# A nanobody against a DUF424 protein

The target is a DUF424 domain-containing protein from Candidatus Woesearchaeota.

Target sequence: MIAKQHKTENGTVLAVVDEKLAGKKFEEGRLQLDLSADFYNGEKVSEEELLQLMKSAYIINITGKKSVEIAIRNNFIEKDAIIVIAGIPHAQCVILRSESFYTRRL

Starting nanobody, numbered sequentially along its chain: QVQLVESGGGSVQAGGSLRLSCAASGSTLKRFHYGWFRQAPGKEREGVAALRFFQAVYYYADSVKGRFTVSLDNAKNTVYLQMNSLKPEDTALYYCAAGKRPDDRDYNEEVYEYWGQGTQVTVSA

Co-folded model of the target and the binder:
Amino acid sequence: MIAKQHKTENGTVLAVVDEKLAGKKFEEGRLQLDLSADFYNGEKVSEEELLQLMKSAYIINITGKKSVEIAIRNNFIEKDAIIVIAGIPHAQCVILRSESFYTRRL
Amino acid sequence: QVQLVESGGGSVQAGGSLRLSCAASGSTLKRFHYGWFRQAPGKEREGVAALRFFQAVYYYADSVKGRFTVSLDNAKNTVYLQMNSLKPEDTALYYCAAGKRPDDRDYNEEVYEYWGQGTQVTVSA
Repeated sequence: MIAKQHKTENGTVLAVVDEKLAGKKFEEGRLQLDLSADFYNGEKVSEEELLQLMKSAYIINITGKKSVEIAIRNNFIEKDAIIVIAGIPHAQCVILRSESFYTRRL
Repeated sequence: QVQLVESGGGSVQAGGSLRLSCAASGSTLKRFHYGWFRQAPGKEREGVAALRFFQAVYYYADSVKGRFTVSLDNAKNTVYLQMNSLKPEDTALYYCAAGKRPDDRDYNEEVYEYWGQGTQVTVSA
């Protein structure tokens, strides 16, 4: 998988894409899926490295059958959050990070 | 508490180009999808282009596909609409909009929670 961290004021956005899809563009009707942007231009990571990155992310933006399956299997993304464009699964998940003891008691 | 301010409108001759900007401010901007809408005199407002999922998924109306490009500058919190090969039919008031909930099938105005005041684009024959 290819992964890139993007720092924002609200936390880290993690961009993930399957290696075979990286740098490609796809169209279906009026929709475009653009995986050629610098947003996805990250580094190769193992599945274990990816799981560590997802644990610290504020937003996970993930594309490709392999990458999405890993995220679902590890409970980072729900199946109903997936959209399919040109046969390619894509999902985005917002993770609200807790830094205080008070949020744990719930 | 999200504010959207459009700029870059103006007058141009047919075949010309304009770049619209939408400066976004507020506490949750990175979680939104963004859209551009337009309303010509005597017509209903219509969707033109959108960025649905943070820099990955784009929508274009058939009338603008291949001529217009939507983009996002994360550092500036600014959404752009690059308009090339402009036609008189592109004359309208252009609105920037933002919302948290994507509609997977249709772009309609109801999914957009925040709207700018609009910027006028006029294309002369």

All structures and binding effects described here are computed, not measured.

## The binder's CDR2 and CDR1

Does the nanobody mutation Arg52→Pro make a better binder, a worse one or an equivalent one? A worse one, by prediction. Arg52, in CDR2, only grazes the target's Leu31, yet with proline no reliable bound arrangement emerges. Proline restricts the backbone and lacks an amide hydrogen, so it may distort the start of the loop. The starting sequence remains the working design.

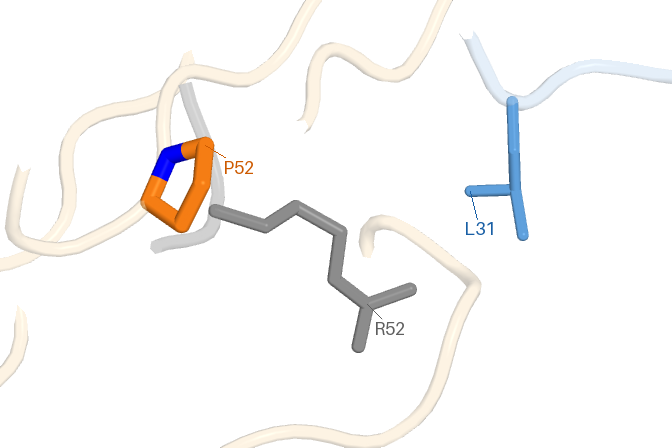
Arg52→Pro beside the target's Leu31, with the old side chain gray, the new one orange and target residues blue. Here and below, any dashes link polar atoms that lie close in one sampled model; a bond that most other predictions lack is treated as absent in the text.

Would the Phe53→Ile/Tyr59→Ser variant be a stronger or a weaker candidate? Far weaker, the prediction suggests, and it is dropped. In the working design, Phe53 rests against the target's Ile83 and His90, while Tyr59 lies against the target's Arg30 and Leu31 and hydrogen-bonds to that arginine. Without these CDR2 rings, the binder cannot be placed with confidence. This variant alone cannot show which loss matters more.

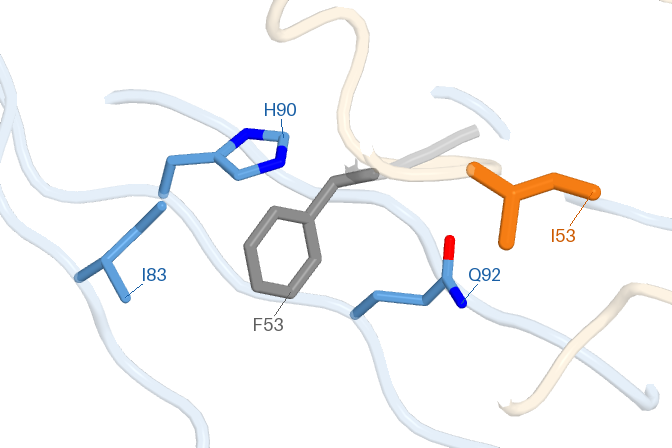
Phe53→Ile with the target's Ile83, His90 and Gln92.

If you were ordering Lys30→Ser, should you expect better or worse binding than from the working design? Better; predicted binding improves. Lys30, in CDR1, brushes the target's Thr8 and Ile59, and serine stays just as loosely near them and the target's Tyr58. These faint contacts do not explain the gain, though a long, positive side chain may be unwelcome here. Ser30 enters the working design.

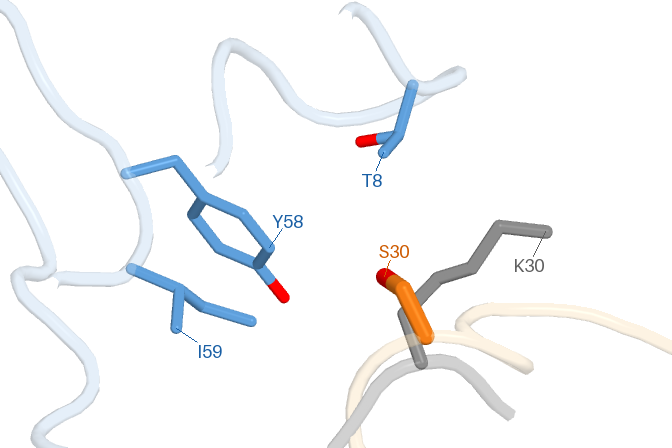
Lys30→Ser near the target's Thr8, Tyr58 and Ile59.

## CDR3 and the length of CDR2

Assuming Arg105→Gln were built, would it beat the working design? Probably not; it is predicted to fall short. Arg105, in CDR3, forms a salt bridge with the target's Glu28 and a hydrogen bond to the backbone of the target's Val84. Glutamine keeps no lasting contact, plausibly because it is shorter and uncharged. Elsewhere, the binder's Arg31 trades packing against the target's Tyr58 for a hydrogen bond to it. Arg105 stays.

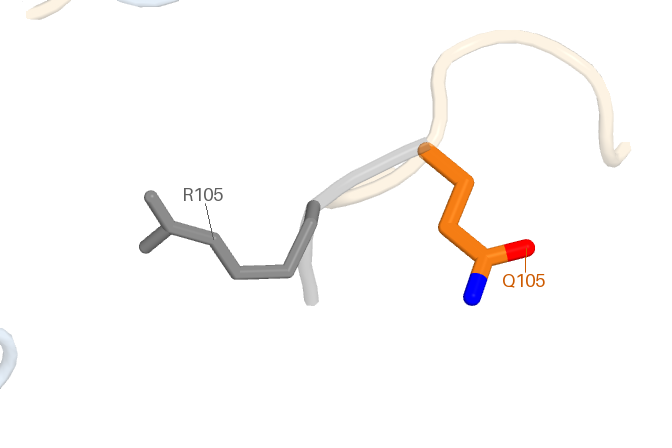
Arg105→Gln, with the old binder laid onto the new pose and no target residue close enough to draw.

How does Tyr58→Ile in the binder rate: better, worse or equivalent? Worse, as modelled, so tyrosine stays. Both residues make a backbone-to-backbone hydrogen bond with the target's Gln32 and lean on the target's Asp34. The binder's Phe54 gains contact with the target's Gln92, and its Arg31 again switches from packing to hydrogen bonding with the target's own Tyr58. These contacts offer no clear reason for the decline.

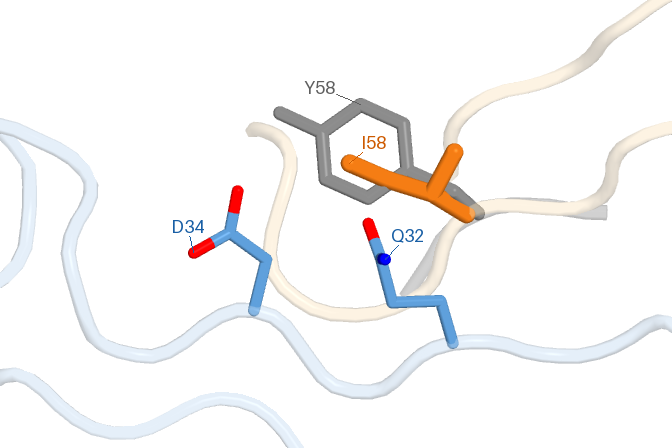
The binder's Tyr58→Ile beside the target's Gln32 and Asp34.

Would Tyr59→Val make a stronger or a weaker candidate? A much weaker one, by computation, and it is set aside. Valine is hydrophobic, but it lacks the reach and hydrogen-bonding ability that tyrosine brings to the target's Arg30 and Leu31, and no dependable complex results. Since a lone mutation here is so damaging, losing Tyr59 may also have been enough to undo Phe53→Ile/Tyr59→Ser.

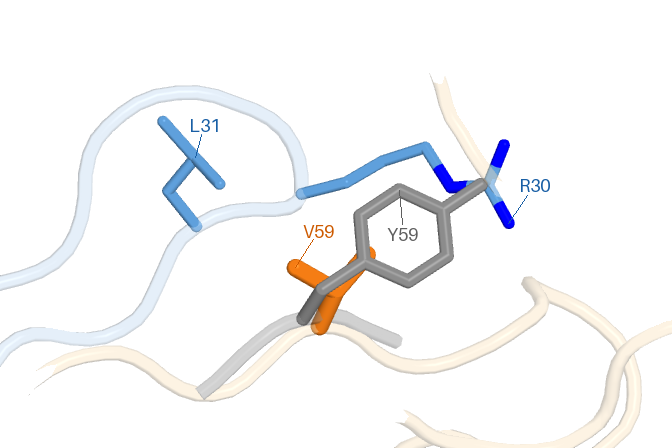
Tyr59→Val with the target's Arg30 and Leu31.

Before ordering Phe54→Gly, would you expect binding to improve or drop? It is predicted to drop. In the working design, this CDR2 ring sits against the target's Phe39. Glycine gives that up and only skims the target's Asn61 and Gln92. Lost aromatic packing is a likely cause, perhaps along with a floppier loop. The mutation is not kept.

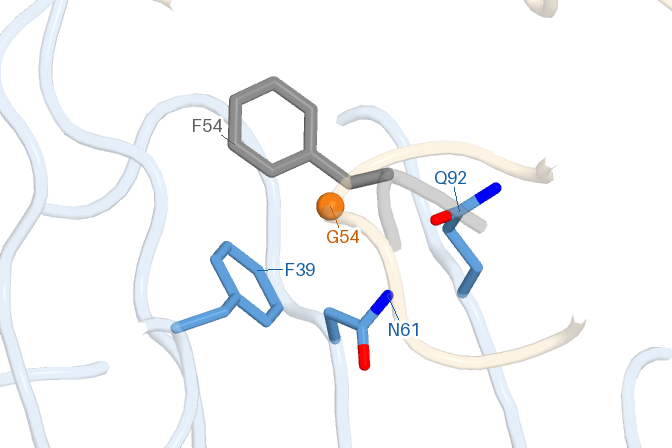
Phe54→Gly with the target's Phe39, Asn61 and Gln92.

If a binder with Tyr58→Ile/Pro102→Ile were made, would it outdo the working design? Probably not; it falls far short in the prediction and is discarded. The binder's Tyr58 normally meets the target's Gln32 and Asp34, and Pro102, in CDR3, touches the target's Leu106. The variant has no convincing placement. Tyr58→Ile alone does less harm, which suggests that losing the proline adds to the damage, perhaps by loosening CDR3.

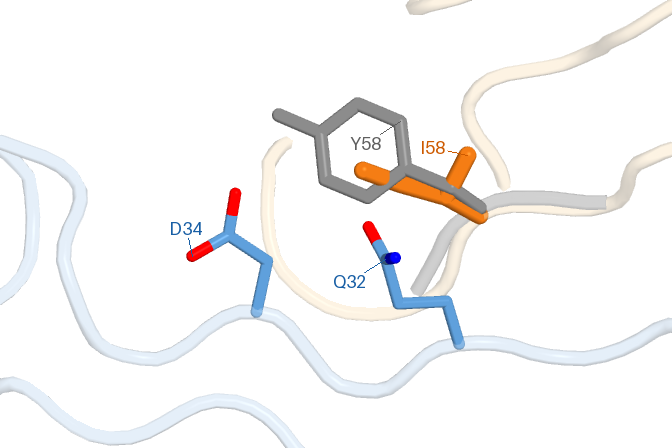
The binder's Tyr58→Ile, shown with the target's Gln32 and Asp34.

Is the Phe54→Leu/Tyr58→Ser variant a better, worse or equivalent binder? Far worse, by prediction, so the working design stands. Leucine replaces the ring that meets the target's Phe39, serine replaces the one beside the target's Asp34, and no trustworthy binding mode is found. Smaller side chains may leave CDR2 with too little packing, but the effects of the mutations cannot be separated.

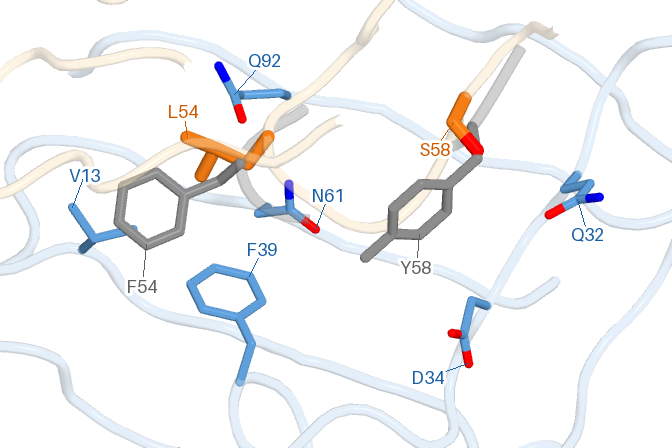
Phe54→Leu/Tyr58→Ser amid the target's Val13, Gln32, Asp34, Phe39, Asn61 and Gln92.

Would Tyr58→Lys make the binder a stronger or a weaker candidate? Neither; predicted binding is about the same. Lysine preserves the backbone hydrogen bond with the target's Gln32 and still lies along the target's Asp34, now adding a salt bridge to it. Meanwhile, the binder's Phe53 loses contact with the target's Ile83. That loss, or the cost of stripping water from the charges, may cancel the benefit. The working design keeps tyrosine.

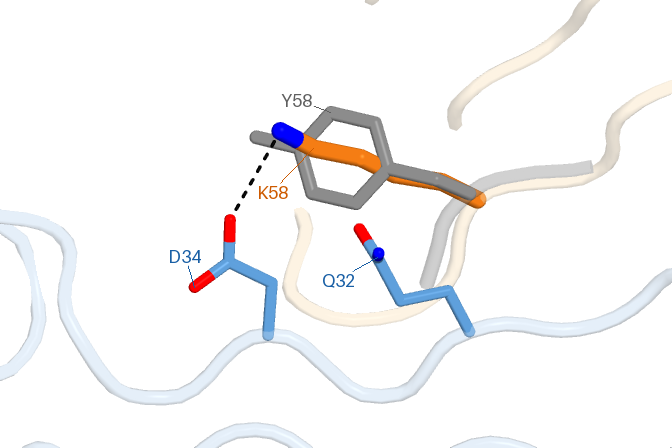
The binder's Tyr58→Lys next to the target's Gln32 and Asp34.

Suppose you order Arg105→His: should it bind better or worse? Worse; modelled binding drops. Histidine settles against the target's Ile83 but gives up arginine's bonds to the target's Glu28 and Val84. The binder's Arg52 also reaches that isoleucine, while its Phe53 loses a backbone hydrogen bond to the target's Asn61. Like glutamine, histidine is shorter than arginine, and it is mostly neutral, so this site seems to reward length and positive charge. Arg105 is retained.

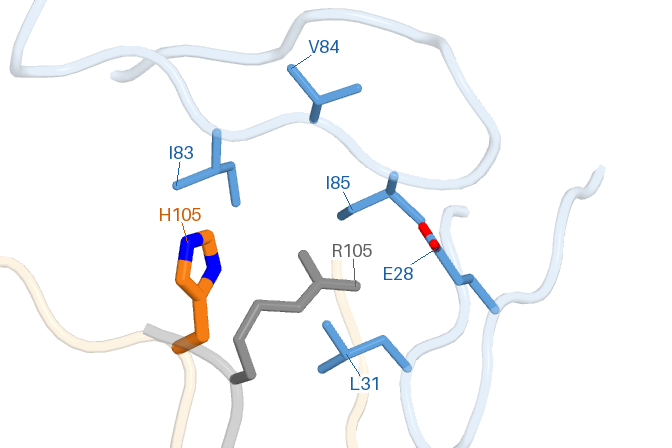
Arg105→His with the target's Glu28, Leu31, Ile83, Val84 and Ile85.

## Around the target's Tyr58, Phe39 and Ile85

Assuming Ser30→Asp/Phe54→Trp were built, would it beat the working design? Most likely yes, and by a large predicted margin. Where serine only brushes the surface, Asp30 presses against the target's Tyr58 and hydrogen-bonds to it. Trp54 keeps the contact with the target's Phe39 and extends to its Thr8, Val13, Ile59 and Gln92, so the larger ring appears to fill this largely hydrophobic patch better.

The binder's Arg31 also gains a hydrogen bond to the target's Tyr58, and its Tyr107 meets the target's Leu31. Its Phe53 lets go of the target's Asn61, Ile83 and His90. This variant alone cannot divide the credit, and both mutations enter the working design.

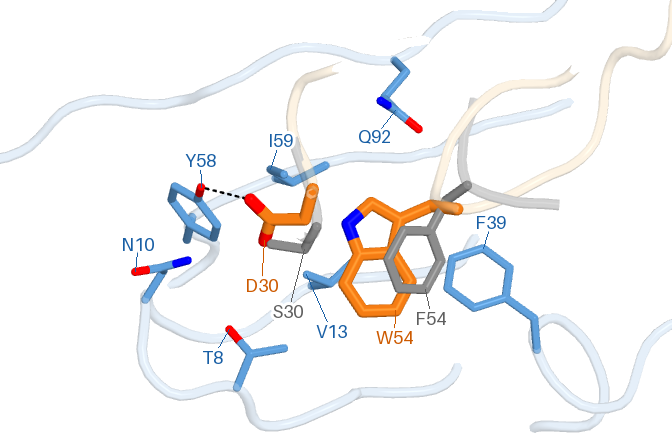
Ser30→Asp/Phe54→Trp among the target's Thr8, Asn10, Val13, Phe39, Tyr58, Ile59 and Gln92.

How does Arg31→Tyr/Val57→Trp compare: better, worse or equivalent? Far worse, as computed. Arg31 hydrogen-bonds to the target's Tyr58 and lies against it and the target's Val94. Tyrosine keeps the valine contact but otherwise shifts to the target's Ile59. Trp57 retains Val57's contacts with the target's Ile85 and His90 and adds its Leu33 and Ile83, while the binder's Trp54 loses the target's Ile59. The added bulk may disturb the fit, or the lost hydrogen bond may matter. Neither mutation is kept.

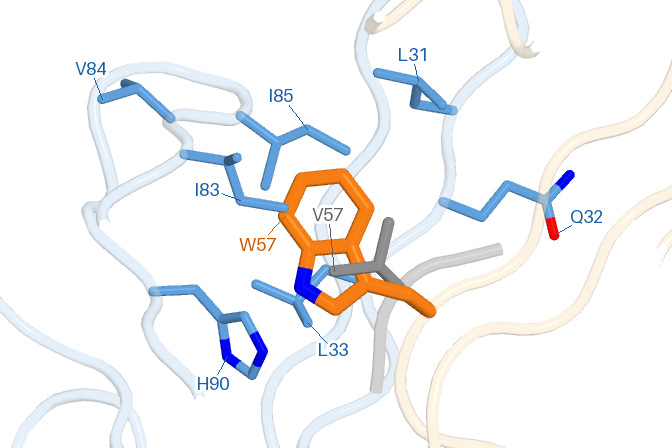
Val57→Trp with target residues including Leu33, Ile83, Ile85 and His90.

## The CDR2 face of the interface

Would Tyr59→Gly be a stronger or a weaker candidate? Far weaker, according to the prediction. Glycine has no side chain to offer the target's Arg30 and Leu31, and the binder's position becomes uncertain. Extra flexibility could contribute, but valine also fares badly here, which points to the missing tyrosine side chain as the shared cause. Tyr59 stays.

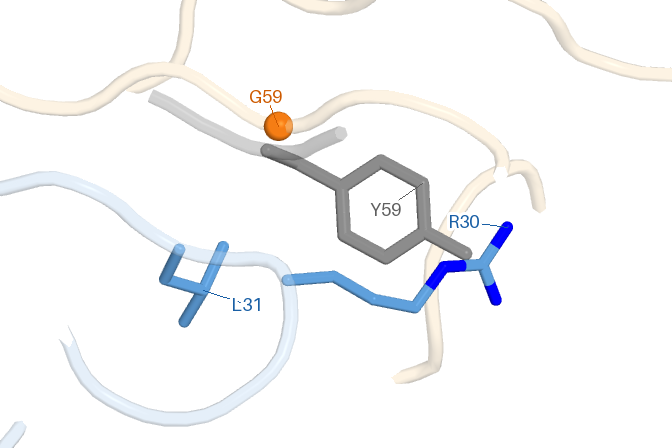
Tyr59→Gly beside the target's Arg30 and Leu31.

If you ordered Trp54→Phe, would you expect better or worse binding? Much worse; predicted binding falls sharply. Phenylalanine still touches the target's Val13 and Phe39 but no longer reaches its Thr8, Ile59 or Gln92. Because the binder keeps Asp30, this variant isolates tryptophan as a major contributor, probably through its broader coverage of the patch. Trp54 is retained.

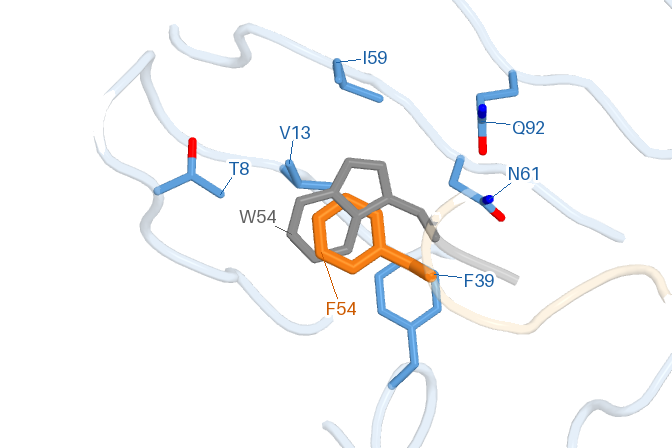
Trp54→Phe with the target's Thr8, Val13, Phe39, Ile59, Asn61 and Gln92.

Were a binder with Ala56→Asp/Tyr58→Asn built, would it surpass the working design? Probably not; it is predicted to fall far behind and is not adopted. Both positions keep their backbone hydrogen bonds, to the target's Asp34 and Gln32 respectively. Asp56 stays against the target's Tyr40 and adds hydrogen bonds to it and to the target's Asn61 and His90. However, Asn58 loses the packing against the target's Asp34, the binder's Asp30 parts from the target's Tyr58, and Trp54 slips off the target's Ile59. Burying a charge may cost more than the new bonds repay, although neither mutation is tested alone.

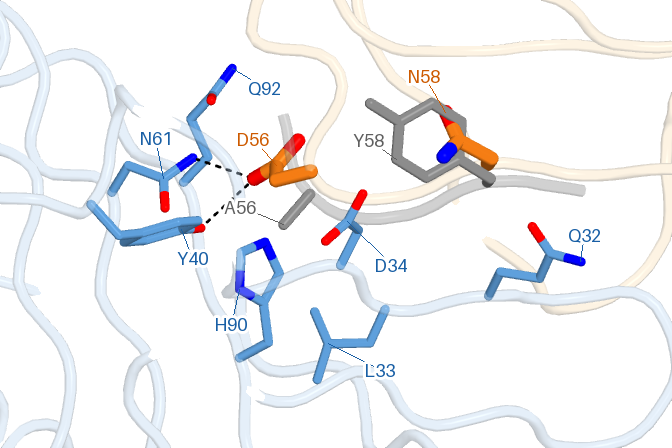
Ala56→Asp/Tyr58→Asn with target residues including Gln32, Asp34, Tyr40, Asn61 and His90.

## The whole interface

The best design overall differs from the start by Lys30→Asp/Phe54→Trp. It is predicted to bind far better, with a confidently modelled interface.

Final sequence: QVQLVESGGGSVQAGGSLRLSCAASGSTLDRFHYGWFRQAPGKEREGVAALRFWQAVYYYADSVKGRFTVSLDNAKNTVYLQMNSLKPEDTALYYCAAGKRPDDRDYNEEVYEYWGQGTQVTVSA

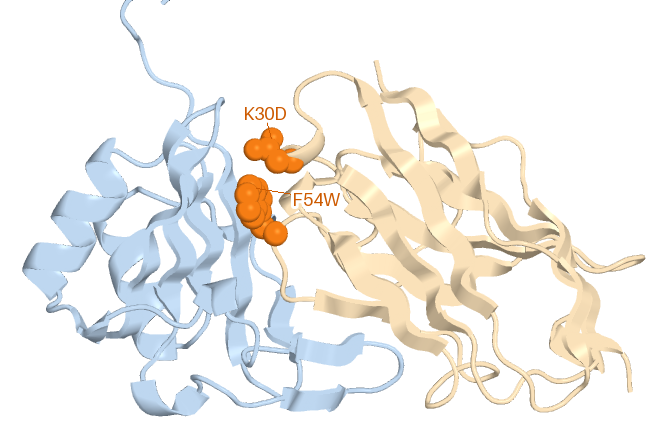
The whole final complex, with the target pale blue, the binder pale orange and the changed side chains, Asp30 and Trp54, as orange spheres.

The predictions favor a binder whose Ala56, Tyr58 and Tyr60 pair backbone to backbone with the target's Asp34, Gln32 and Arg30. Around that pairing, the clearest preferences are tryptophan at binder position 54, covering the patch around the target's Val13, Phe39 and Ile59, and tyrosine at binder position 59, against the target's Arg30 and Leu31. Binder position 58 accepts tyrosine or lysine more readily than isoleucine.

Polar contacts surround this core. The predictions favor arginine at binder position 105, facing the target's Glu28, and a short polar residue at binder position 30, near the target's Tyr58, though aspartate's advantage over serine is not isolated. The binder's framework residues Asp62 and Lys65 form modelled salt bridges with the target's Arg30 and Glu27, but no variant tests them.

The predictions argue against proline at binder position 52, smaller side chains at 54 or 59, and glutamine or histidine at 105. Large aromatics at 31 and 57, aspartate at 56 and isoleucine at 102 also call for caution, although each appears only alongside another mutation. Against this target, added contacts do not by themselves improve predicted binding, so each should be weighed against the contacts it displaces.